# Editing a helical minibinder against a Micromonospora ArsR regulator

A single arginine stood out at the edge of an otherwise largely hydrophobic site on the target, an ArsR-family DNA-binding transcriptional regulator from Micromonospora. The starting design was a 69-residue minibinder with three helices. Nothing here was measured: the structures were predicted, and every binding outcome was inferred from them.

Target sequence: MGGVAADAAQGVRRERPLELQPQVNAQSRGARRRAERDTQEFLKALGSPTRQRIMMLFAQGAELSVGEVAERTGISQATASQQLALLRRGRVVTSRRDGKTVYYRADRDGTLAALAELQSYLMTCC

Starting binder: MSREERSEIIERYIRKARGFNRSIVDPLRFVIFWLKNVFGDEDDEVKSLASFFFSFIDEFRREERREEE

In silico complex, binder last:
């Protein structure tokens, strides 16, 4: 079995530009790894022009369905759903269900938490 | 955070910024701009984080320009 393949297949993101601390050591620390992973999801969410365009739709407290996002950005509903899921994973939007429709809106507390975690990382990794 | 504490922290992070991927600077500017548009300029938490990150970004860019002088 080799023992290493699973980590290599899905290991640290290959895009070093977006990693806050690409290599701490070979030994992982659970809480630190989770915080770094959550911060990476946040930065990943922000790293696409398409997702940034979607985020701008939520200015001034707008609440939009997947269909409305797709219509306003000119992308398919499948793509909009996928992009919104990535934004939610990054904690910059949140969703609620109203009957059969899912609505998204900006997530103030999630975005601030992600920024505060990044701030904390920057303040402690010296 | 006092001015002295922020200055010391920023200097420490400038020394570490050589390892930062510069591509994260633009996403950080974007998300802070977006937060201000969504929740207003007067939100105290948004203002506090914006002040920290813009100071961090400005110090990083000043360090870059120093190479050109």

Edits always refer to binder residues. Each mutant was built on, and compared with, the best design so far, which I call the template.

## Helix 3 and the binder's N-terminal end

The first edit was F53T, in helix 3, where the phenylalanine lay against target L115, L118 and Q119. In the prediction, it seemed to hurt binding. Threonine only grazed L115, and binder L49 lost target Q119. A short, polar side chain probably could not fill the space left by the ring.

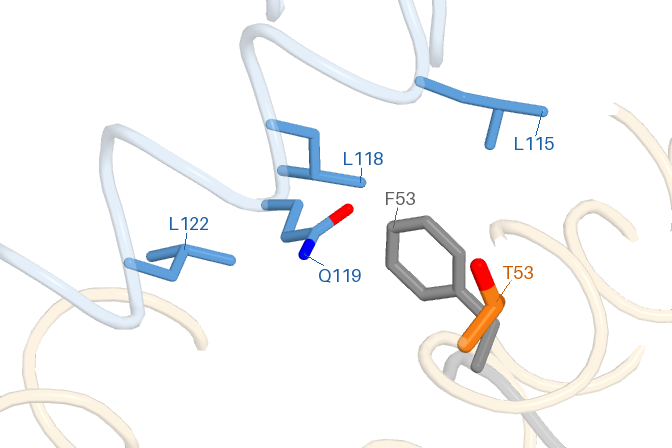
F53T near target L115, L118, Q119 and L122, with the old side chain gray, the new one orange and target residues blue. Here and below, any dashes link polar atoms that lie close in one sampled model; the discussion ignores those that don't recur across predictions.

M1L and L49W came together. Binder M1 had touched target M123, while L49 sat on target L112, L115 and Q119. The pair yielded a looser predicted binder. L1 made no steady contact. W49 added target A116 and binder Y13 reached Q119, but binder F52 lost M123 and F53 lost L118 and Q119. The bulky indole may have displaced its neighbors, although neither edit was tested alone.

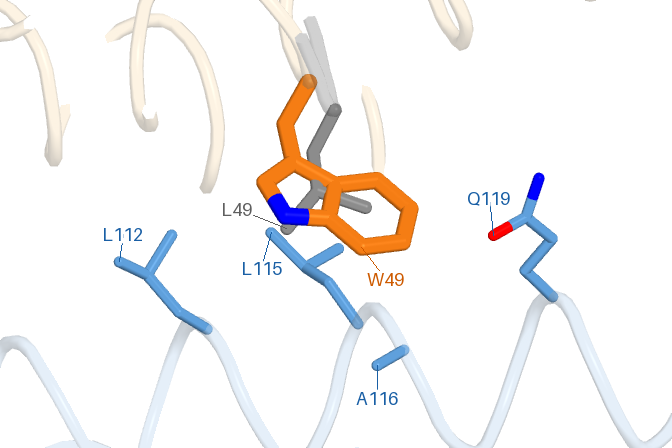
L49W beside target L112, L115, A116 and Q119.

R12P and Y13F changed helix 1, where R12 touched target C126 and Y13 touched target L122 and M123. The computation left binding about unchanged. P12 had no steady partner and F13 kept only L122, suggesting that the lost contacts contributed little.

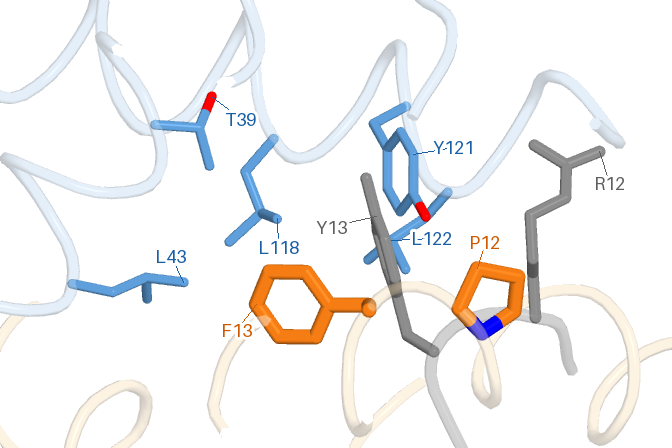
R12P and Y13F near target T39, L43, L118, Y121 and L122, with the old binder laid onto the new pose.

E45Q removed a charge from a helix 3 residue resting on target L112. It seemed not to matter for predicted binding. Glutamine touched the same leucine, a contact that presumably needed only the side chain's carbon atoms.

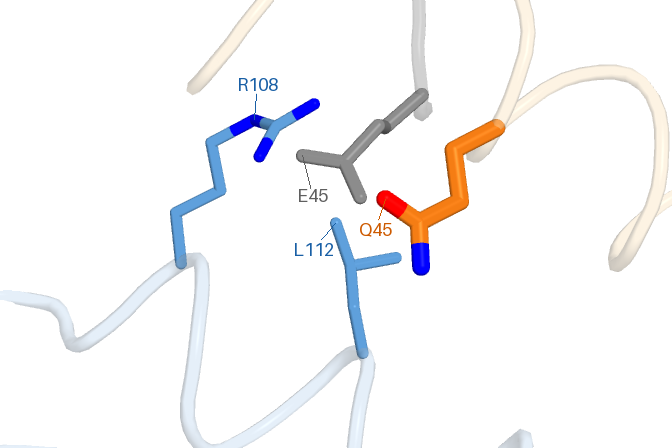
E45Q beside target R108 and L112.

L49F put a ring in place of the leucine facing target L112, L115 and Q119. The modelled result was equivalent to the template. Phenylalanine kept those partners and added A116, so there was apparently room for it but little to gain.

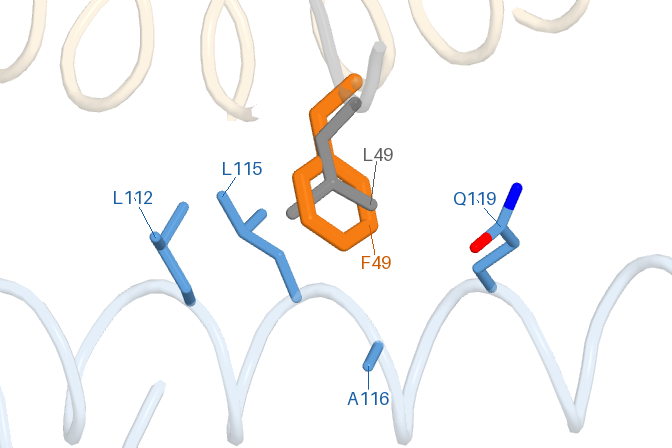
L49F beside target L112, L115, A116 and Q119.

## Around the rim of the site

I24V shortened a helix 2 residue that touched target L43. It was predicted to leave binding much as it was. Valine no longer held that contact, which was probably a peripheral one.

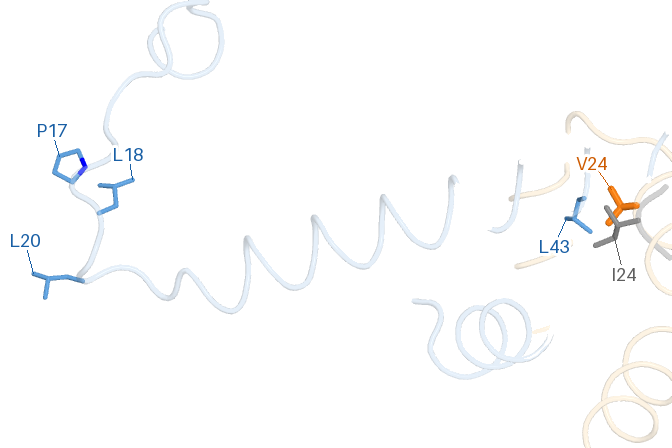
I24V near target P17, L18, L20 and L43.

K16H replaced the helix 1 lysine lying against target C126. This seemed to make no difference to computed binding. Histidine found no steady partner, again suggesting that touching the target's terminal cysteine was worth little.

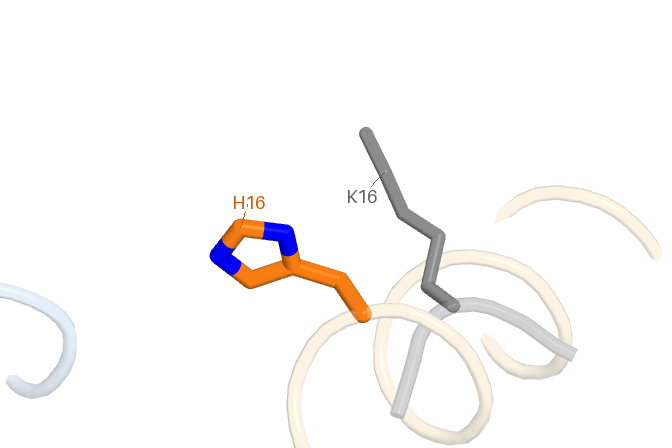
K16H, with the old binder laid onto the new pose and no target residue close enough to draw.

I9H was paired with D43E. Binder I9 had touched target M123, and binder D43, in a loop, formed a salt bridge with target R108, the arginine at the site's edge. The mutant matched the template in predicted binding. H9 lost its contact, while E43 kept the bridge, so either acid appeared able to reach the arginine.

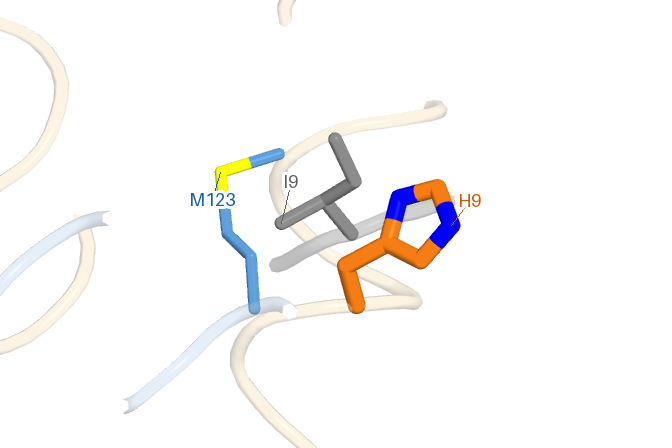
I9H near target M123.

## The hydrophobic face along target R108 to Q119

F53I swapped the ring on target L115, L118 and Q119 for an aliphatic side chain. It was predicted to weaken binding. Isoleucine only brushed L118, and the binder shifted on the target. Together with F53T, this suggested that hydrophobicity alone was insufficient: both replacements were smaller and β-branched, and probably lacked the ring's reach.

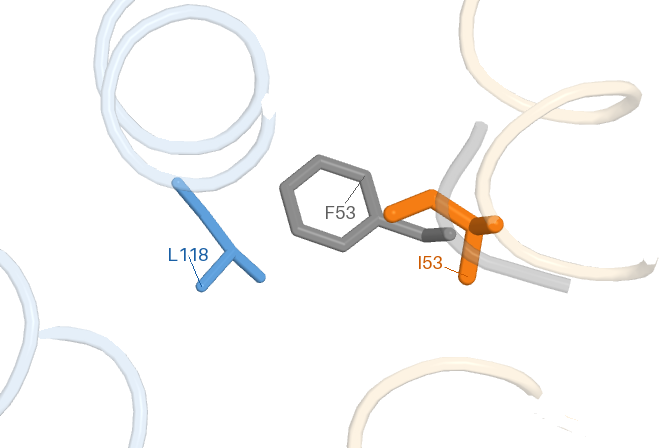
F53I near target L118, with the old binder laid onto the new pose.

F39W enlarged the helix 2 aromatic that met target A106 and R108. Modelled binding seemed unaffected. Tryptophan kept both partners, and binder V31 picked up target L115. This spot apparently accommodated a larger ring without rewarding it.

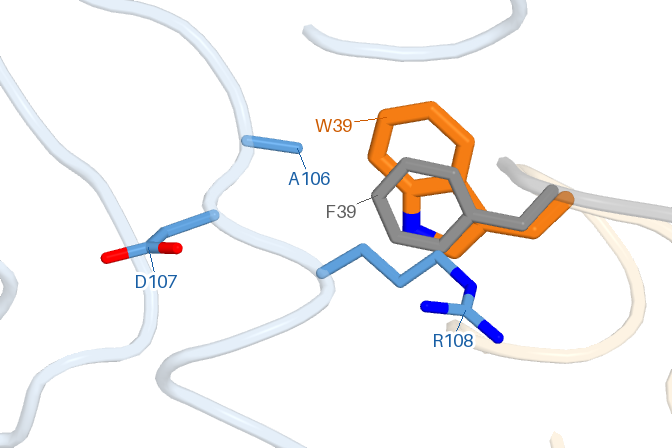
F39W beside target A106, D107 and R108.

R12K and L49V altered the residue touching target C126 and the one on target L112, L115 and Q119. Together they gave a binder predicted to equal the template. K12 made no steady contact, and V49 kept only the two leucines. Those were probably the partners that counted at position 49, since leucine, phenylalanine and valine all served.

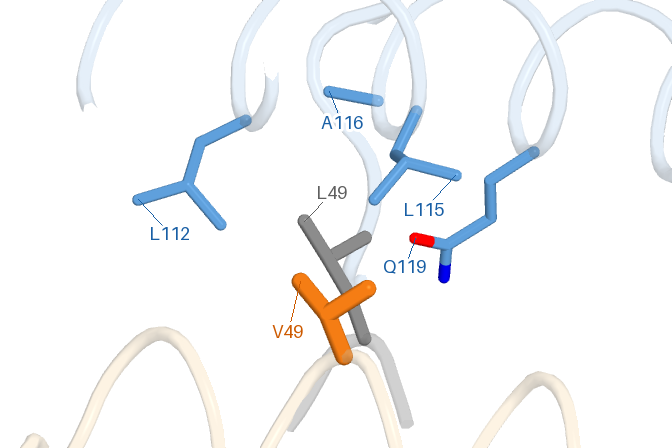
L49V near target L112, L115, A116 and Q119.

## Helix 2 and the target's C-terminal segment

P27N replaced a helix 2 proline that rested on target L46. The edit was predicted to strengthen binding, and this mutant became the template. Asparagine stayed against L46 and hydrogen-bonded to both its backbone and target Q52, although binder F33 lost target M56. The amide likely helped by engaging polar groups that proline could not. Removing proline may also have eased the helix.

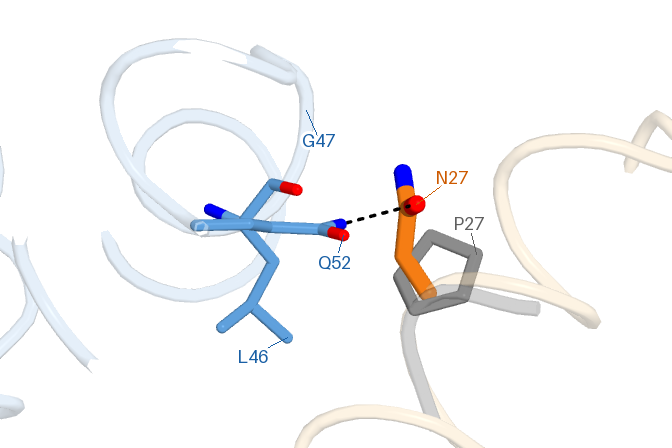
P27N beside target L46, G47 and Q52.

Y13Q and L35M followed. In this template, Y13 touched target L122, M123 and C125, and L35 touched target T111. The pair seemed to help predicted binding, so both were carried forward with N27. Q13 only skimmed L122, while M35 met target L115 in place of T111. Binder K16 gained a hydrogen bond to the backbone of target Y121, and binder F39 reached T111, but N27 lost its backbone bond. Flexible methionine may have fitted better, or the smaller glutamine may have let helix 1 settle; the credit could not be divided.

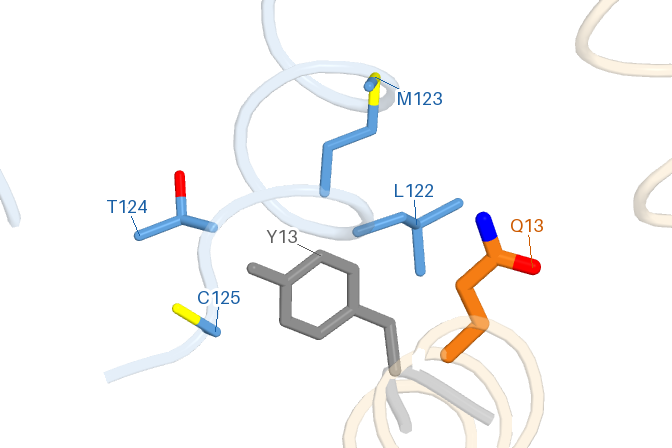
Y13Q near target L122, M123, T124 and C125.

K16H was then tried with E45T. By now K16 hydrogen-bonded to the backbone of target Y121 and T124 and lay against Y121 and L122, while E45 still touched target L112. The result was a binder computed to be on par with the template. H16 bonded to the backbone of Y121 and L122 and touched C125, and T45 kept L112. Histidine could apparently stand in as a hydrogen-bond donor.

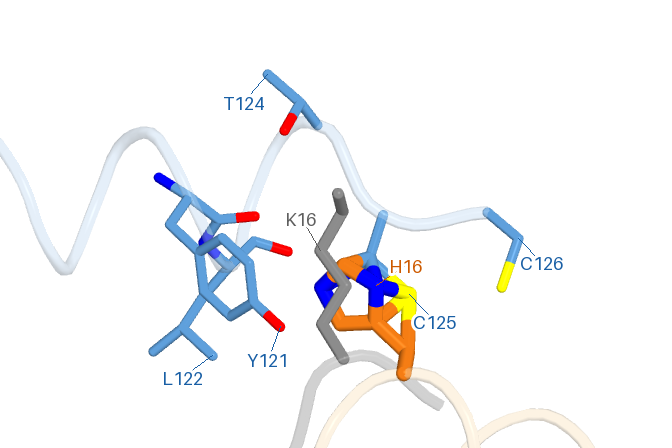
K16H beside target Y121, L122, T124, C125 and C126.

## The pocket at target M55 and the patch beside L43

V31L and W34Y changed the middle of helix 2. V31 sat on target F42 and L46. W34 hydrogen-bonded to the backbone of target M55 and nestled among M55, M56, V92, A106 and T111. The pair was predicted to weaken binding. L31 added target L115, but Y34 kept only the two methionines and lost the hydrogen bond. Binder I32 lost L115, and F39 lost A106 and D107. New contacts elsewhere, including a salt bridge from binder E45 to target R108, evidently did not compensate. Losing the indole's breadth and NH was the likelier cause, though V31L could have contributed.

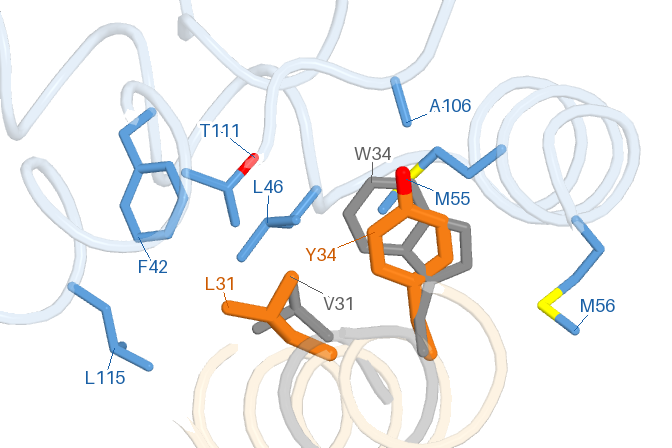
V31L and W34Y among target F42, L46, M55, M56, A106, T111 and L115.

I14V and G19L changed a helix 1 residue and a loop residue, neither in steady contact with the target. Predicted binding seemed indifferent to them. V14 stayed out of contact, L19 reached target L43 and Y121, and binder F20 gained target L118 and L122. The contacts did not explain why this extra packing brought no benefit.

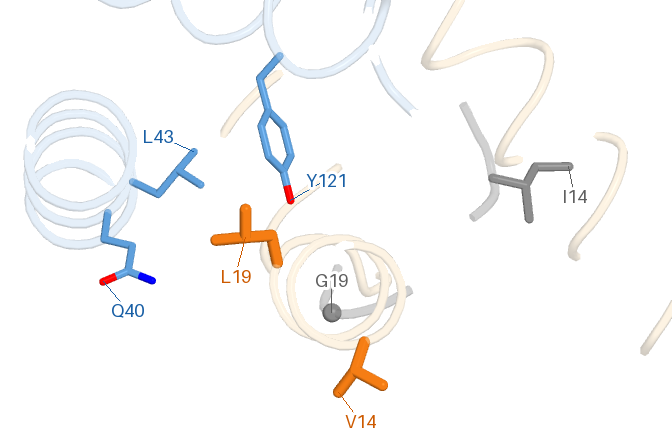
I14V and G19L, with target Q40, L43 and Y121.

## What this target wants

The best design carried Y13Q, P27N and L35M, and was predicted to bind far better than the start, with a confidently modelled interface.

Final binder: MSREERSEIIERQIRKARGFNRSIVDNLRFVIFWMKNVFGDEDDEVKSLASFFFSFIDEFRREERREEE

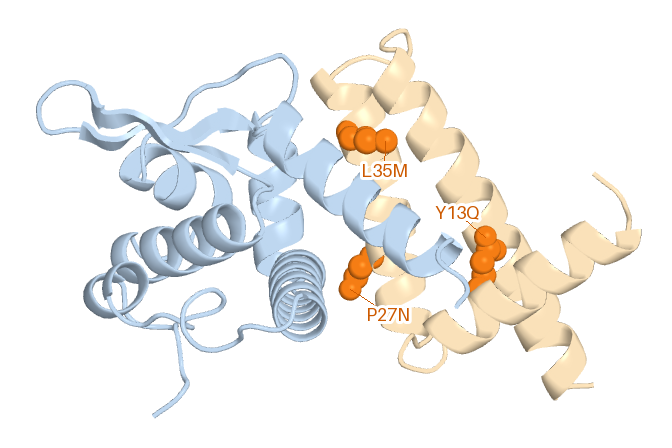
The final complex, with the target pale blue, the binder pale orange and side chains that differ from the start as orange spheres.

The predictions favored a hydrophobic core on binder helices 2 and 3. That meant phenylalanine at 53 against target L115, L118 and Q119, and tryptophan at 34 in the pocket by target M55, kept together with valine at 31. Binder F30, F52 and F56 also lined the interface but were never varied.

Beside that core, the models preferred asparagine at 27, within hydrogen-bonding reach of target Q52, and the combination of glutamine at 13 with methionine at 35. They accepted either acid at 43 opposite target R108, phenylalanine or tryptophan at 39, and leucine, valine or phenylalanine at 49. Binder positions 9, 12, 16, 24 and 45 tolerated the changes tried.

The predictions argued against smaller β-branched residues at 53, against W34Y combined with V31L, and against L49W combined with M1L. Extra hydrophobic contact at the rim brought no computed gain.